# Side chains at the interface of a nanobody and an Oxalobacter antitoxin

The target was a ribbon-helix-helix antitoxin from an Oxalobacter toxin-antitoxin system, or possibly one domain of it: MTPHRDPFPHYPGTDRLTAEGRSELPDSAFGIPGKRAFPMPDAEHVRDAESRFHLASDEDKPELARRILAKAQEFGVNVQSPNVLEWANK

The starting binder was a 126-residue nanobody: QVQLVESGGGLVQAGGSLRLSCAASGRPSDIAMIGWFRQAPGKEREIVGAINFITEKIYYADSVRGRVTISRDYAQNTVYLQMNSLKPEDTAVYYCAASTDPNDRVLIRPEAYKYWGQGTQVTVSS

Residues are numbered sequentially along each chain, without an antibody numbering scheme. Every judgement about binding, like every structure, came from computation rather than measurement.

The site combined a helical stretch of the target, from E44 to L55, with loop residues including A37, F38 and P39. The binder's CDR1 formed hydrogen bonds to target R52 and H54, while CDR2 lay against R52 and the loop. From the binder's framework, R72 made a salt bridge with target D48, and Y74 rested on the helix.

## CDR3 and the target's N-terminal loop

R109Y ranked far worse than the starting design, which served as the initial reference. Binder R109 had no stable partner on the target, yet the variant could not be placed with confidence. The contacts did not explain this result.

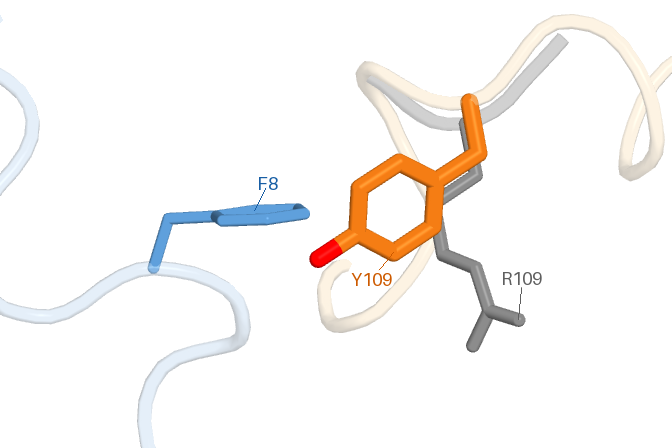
R109Y overlaid on the reference pose near target F8, with the old side chain gray, the new one orange and target residues blue. The close-ups each come from a single predicted structure, whose polar contacts are dashed; the text counts only contacts that most of the models share.

Y59M with I108E was predicted to be strongly deleterious. Binder Y59 had packed against target Y11 and T14, and binder I108 against Y11. No reliable pose remained. Losing a ring or putting a charge beside Y11 might have been costly, but the two effects were not separated.

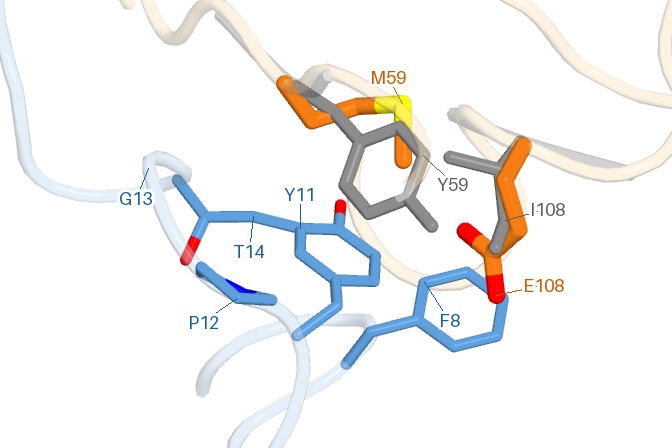
Y59M and I108E overlaid on the reference pose, with target F8, Y11, P12 and T14.

## CDR1 and the target helix

Combining I31W and A32W was predicted to impair binding severely. The backbone of binder I31 had hydrogen-bonded to target R52, while A32 only grazed target L55. The variant had no convincing placement, perhaps because adjacent tryptophans were too bulky for the loop to keep its shape.

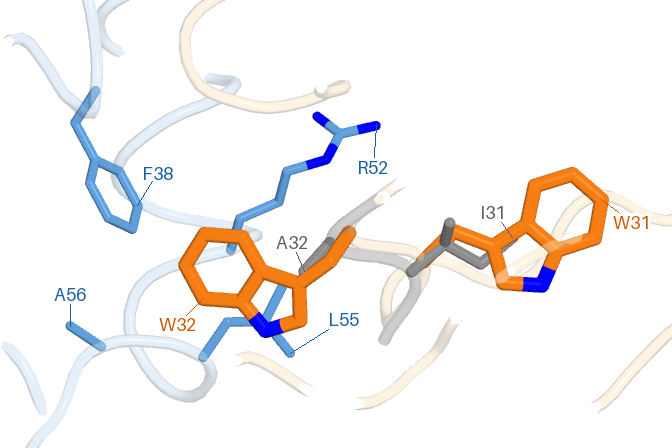
I31W and A32W with target F38, R52, L55 and A56.

The variant carrying P28A and A32L ranked far below the reference. Binder P28 had made a backbone hydrogen bond to target R52, and the new contacts could not be assigned. Removing proline may have loosened CDR1, or leucine may have crowded position 32, as tryptophan might have done.

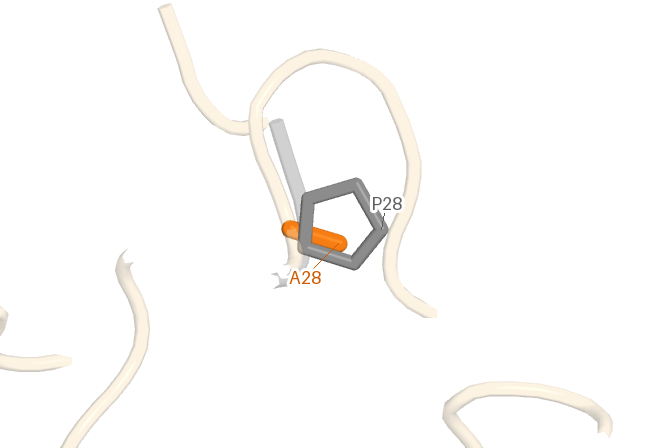
P28A overlaid on the reference pose, with no target residue near enough to be drawn.

## CDR2 between the target's loop and helix

T55E together with R109I ranked worse. Binder residue 55 barely reached target R36 before or after, so the added negative charge gained no salt bridge, and position 109 still lacked a steady contact. The pose shifted, and binder Y59 lost its packing on target T14. Neither substitution could be blamed alone.

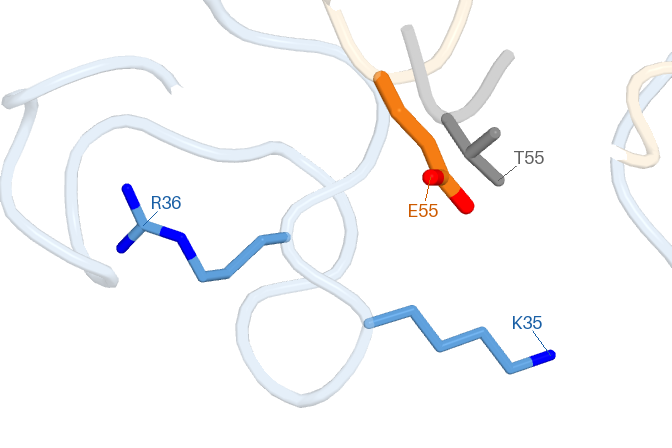
T55E beside target K35 and R36.

F53P was predicted to be highly deleterious. Binder F53 had lain against target R52, and aromatic rings generally suit the flat, charged end of arginine. Proline removed the ring and restricted the backbone, either of which could explain why no dependable pose emerged.

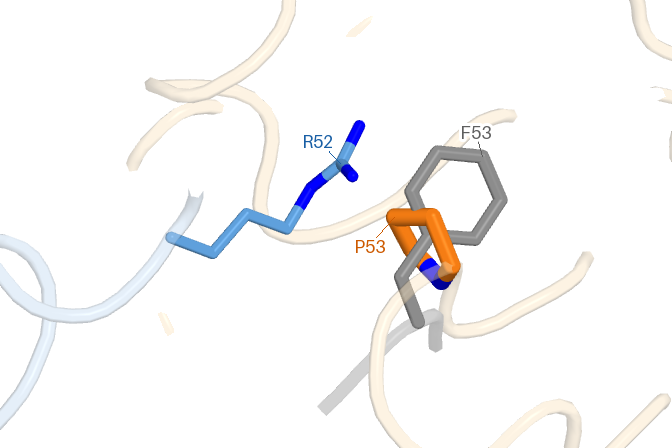
F53P overlaid on the reference pose beside target R52.

T55F with V106T was predicted to improve binding, and both were carried into a new reference. Where binder T55 had only brushed target R36, F55 packed on target A37 and made a backbone hydrogen bond to target R22. Position 106 had no steady contact in either form. As the pose shifted, binder Y59 and I108 lost their packing on target T14 and Y11, respectively, and binder R65 moved away from the like charge of target R16. New packing and reduced repulsion may both have helped, although neither substitution was tested alone.

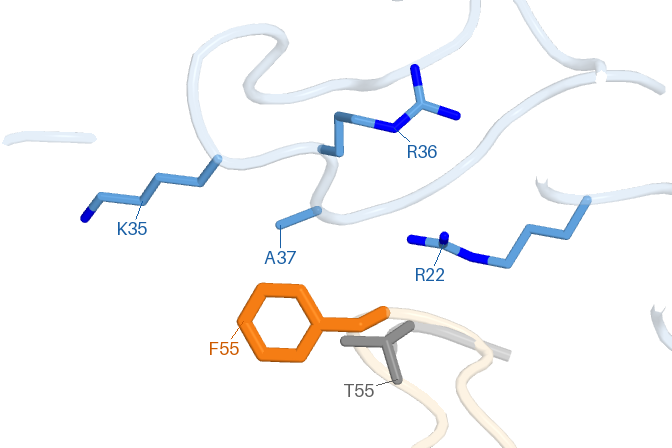
T55F with target R22, K35, R36 and A37.

Against this reference, F55R ranked far worse. The phenylalanine's contacts with target A37 and R22 gave way to an uncertain pose. With target R22, K35 and R36 nearby, another positive charge was plausibly repelled where a neutral ring had fitted.

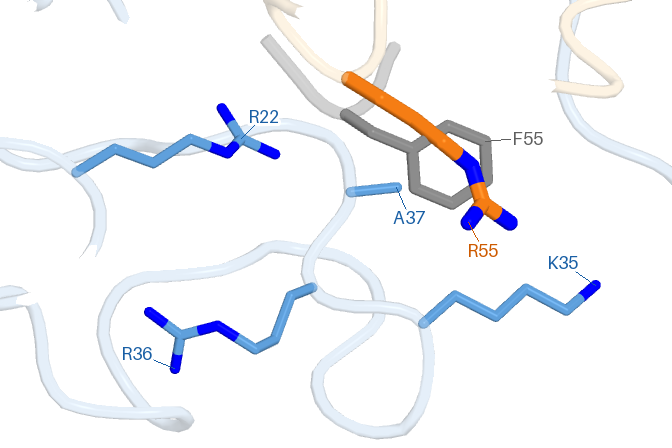
F55R with target R22, K35, R36 and A37.

## Hydrogen bonds from CDR1 and CDR2

I31V plus I54F was predicted to impair binding greatly. Binder I54 had shared a backbone-to-backbone hydrogen bond with target F38 and packed among target F38, R52 and L55, while the I31 backbone bonded to target R52. The variant could not be positioned reliably. Both substitutions preserved hydrophobicity, suggesting that shape mattered at one or both positions.

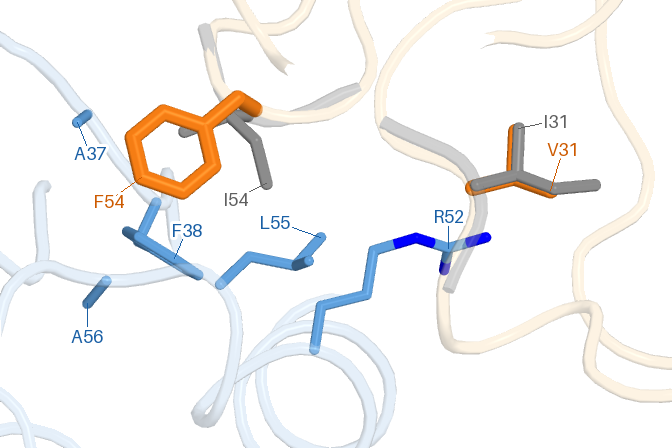
I31V and I54F overlaid on the reference pose, with target A37, F38, R52 and L55.

D30P ranked much worse. Binder D30 had hydrogen-bonded to target H54, and the proline variant yielded no trustworthy pose. Proline's side chain cannot form that bond, and its ring may also have distorted the neighboring backbone that engaged target R52.

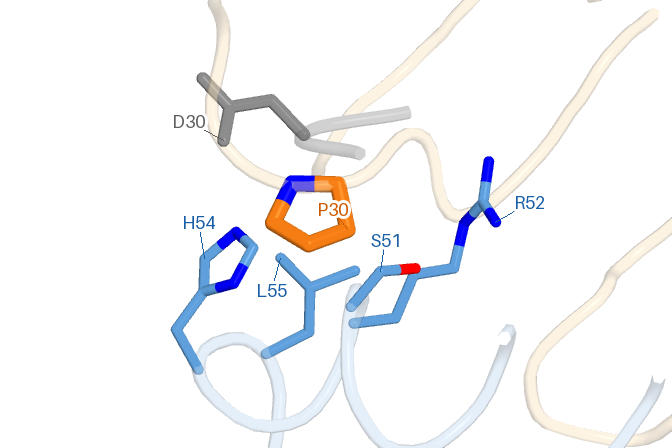
D30P overlaid on the reference pose, with target S51, R52, H54 and L55.

Pairing D30Y with I58Y was predicted to be strongly deleterious. A large ring replaced the small acidic partner of target H54, whereas binder I58 had made no lasting contact. The pose became uncertain. Position 30 was the more obvious suspect, but an effect of Y58 on the binder's own structure remained possible.

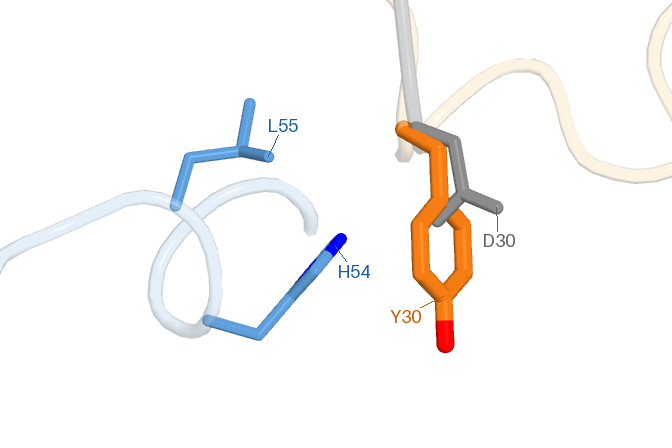
D30Y overlaid on the reference pose beside target H54 and L55.

With F53Q and I54Y, the design ranked far below the reference. Both original residues had packed on target R52, and binder I54 also on target F38 and L55. No clear arrangement replaced these contacts. Glutamine may have covered the arginine poorly, or tyrosine may have been too large to let the backbones pair.

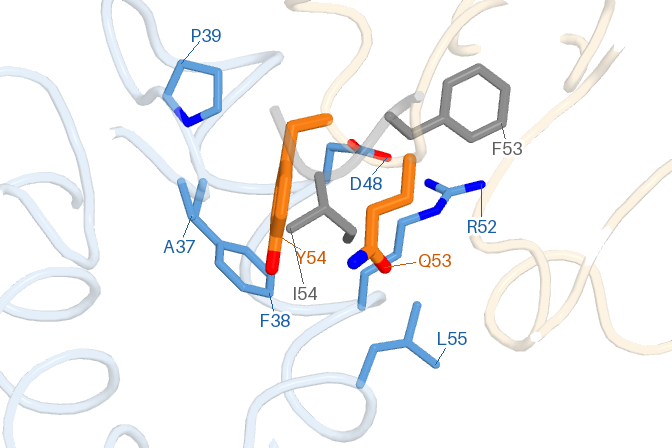
F53Q and I54Y overlaid on the reference pose, with target F38, D48, R52 and L55.

## Around target F8

K57L was predicted to be beneficial and joined T55F and V106T in the reference. Binder K57 had just reached target R22, whereas L57 lightly touched target F8. In the shifted pose, binder S29 gained a backbone hydrogen bond to target R52 and binder P102 packed on target L55, while binder I54 lost its packing on R52. Since leucine itself made little contact, the gain may have come from removing a positive charge near R22 and letting the interface resettle.

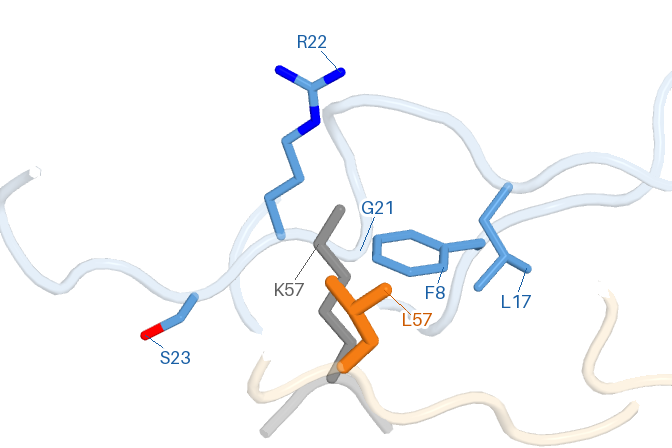
K57L with the old binder overlaid on the new pose, near target F8, L17 and R22.

R105P with L107V was predicted to be neutral and was not kept. Binder residue 105 went from skimming target K35 to packing on target P9, and residue 107 settled more closely against target F8. The pose moved, adding contacts from binder I54 to target L55 and from binder F55 to target R22 and K35. This extra contact brought no clear predicted benefit.

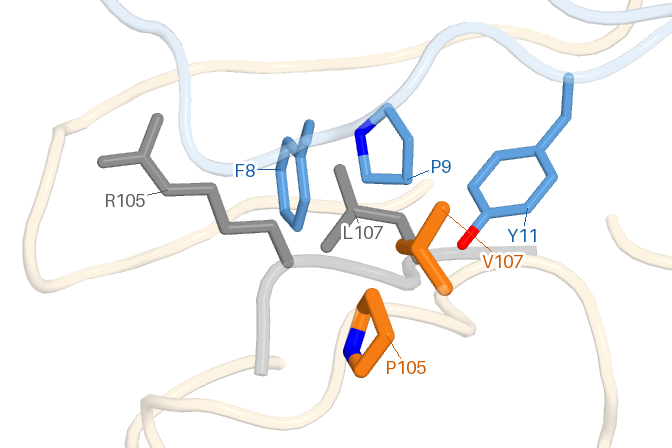
R105P and L107V with the old binder overlaid on the new pose, near target F8, P9 and Y11.

R105P alone ranked about level with the reference, which stayed unchanged. Proline traded a glancing contact with target K35 for equally light ones with target F8 and Y11. After a shift in pose, binder N52 and F55 packed on target F8, and binder I54 on target L55. The arginine therefore seemed dispensable.

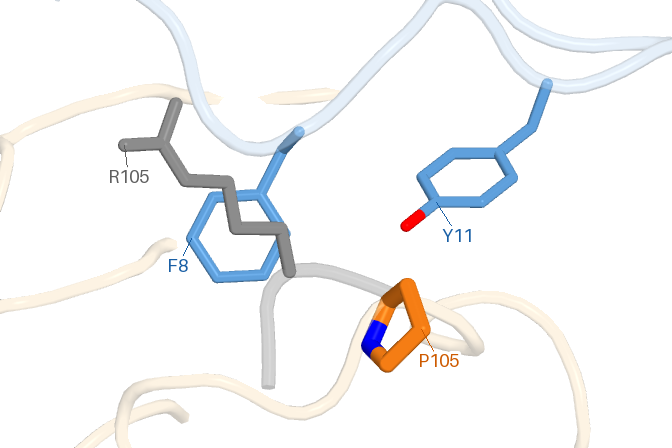
R105P with the old binder overlaid on the new pose, near target F8 and Y11.

## Around target H54, L55 and F38

D30S combined with T100I was predicted to impair binding. Serine lost the aspartate's hydrogen bond to target H54 and only grazed target R52, H54 and L55. Binder position 100 remained in marginal contact with L55, while binder I54 gained packing there as the pose shifted. The missing bond was a plausible cause, though T100I could have contributed.

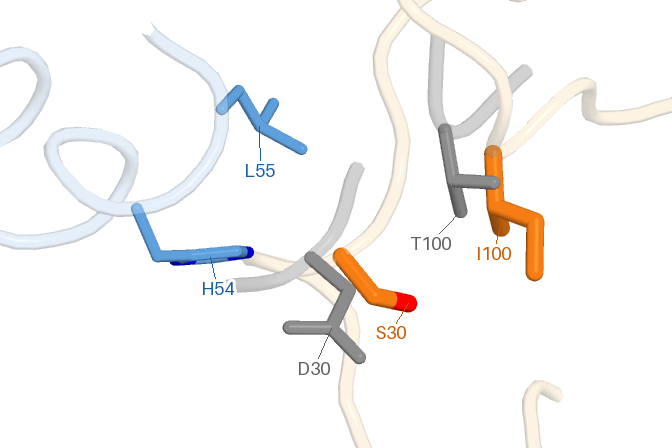
D30S and T100I beside target H54 and L55.

I54K with L57R ranked far worse. Binder I54 had packed on and hydrogen-bonded to target F38, and L57 had brushed target F8. The variant found no credible pose. Both substitutions put positive charge where nonpolar side chains had faced aromatic rings, on a target surface also bearing arginines, which was probably unfavorable.

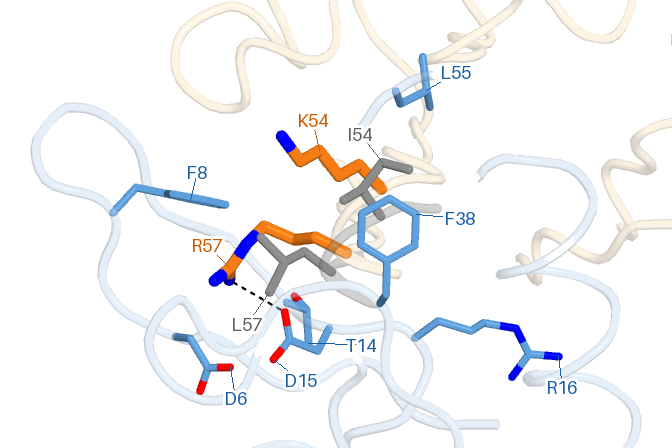
I54K and L57R with target D6, F8, D15, R16, F38 and L55.

For D30H, the predicted effect was severely deleterious. Histidine packed against target H54 but did not preserve the hydrogen bond. The shifted pose added packing of binder N52, I54 and R105 on target F8, L55 and P9, respectively, without making up the loss. Together with the other variants at position 30, this suggested a specific preference for a small acidic hydrogen-bond acceptor.

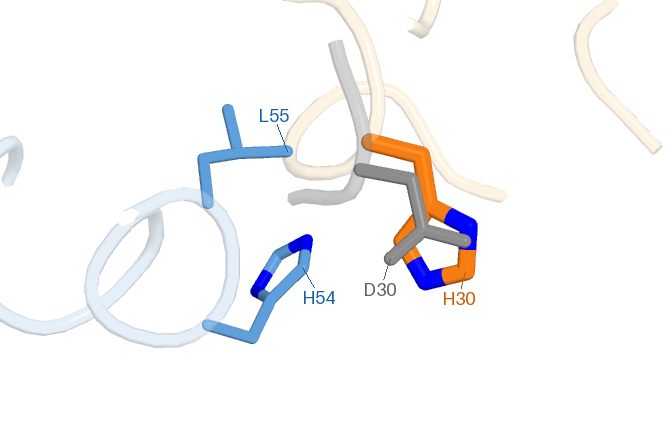
D30H beside target H54 and L55.

## The whole interface

The best design overall carried T55F, K57L and V106T: QVQLVESGGGLVQAGGSLRLSCAASGRPSDIAMIGWFRQAPGKEREIVGAINFIFELIYYADSVRGRVTISRDYAQNTVYLQMNSLKPEDTAVYYCAASTDPNDRTLIRPEAYKYWGQGTQVTVSS

It ranked far better than the starting design, and its interface was predicted with moderate confidence.

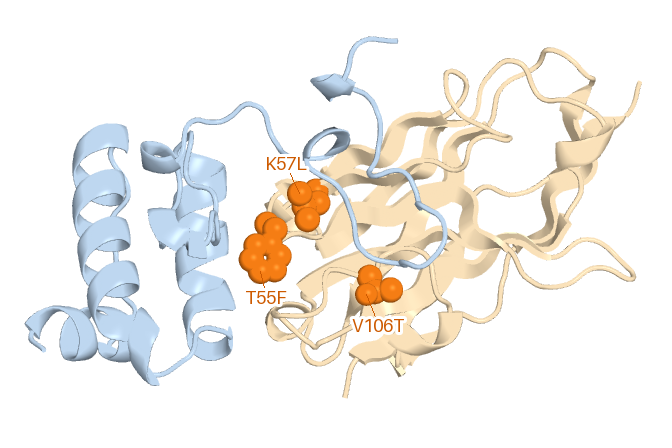
The final complex, with the target pale blue, the binder pale orange and side chains that differ from the start as orange spheres.

The predictions favored a binder that held the target's helix and its A37 to P39 loop together. In CDR1, binder P28, S29 and I31 made backbone hydrogen bonds to target R52, and aspartate at position 30 suited target H54 better than any replacement tried. In CDR2, the favored pattern was an aromatic F53 against target R52, a branched nonpolar I54 against target F38, a neutral ring at 55 against target A37, and leucine over lysine at 57. Binder E56, R72, Y74 and P102 also carried contacts, but alternatives there went untested.

The predictions disfavored proline at binder positions 30 and 53 and positive charge at 55 and 57. Paired substitutions argued, less directly, against added bulk at 31 and 32 and against rings or lysine at 54. They also favored keeping binder R109 despite its lack of steady contact, and preserving the hydrogen bond to target H54 over gaining packing elsewhere.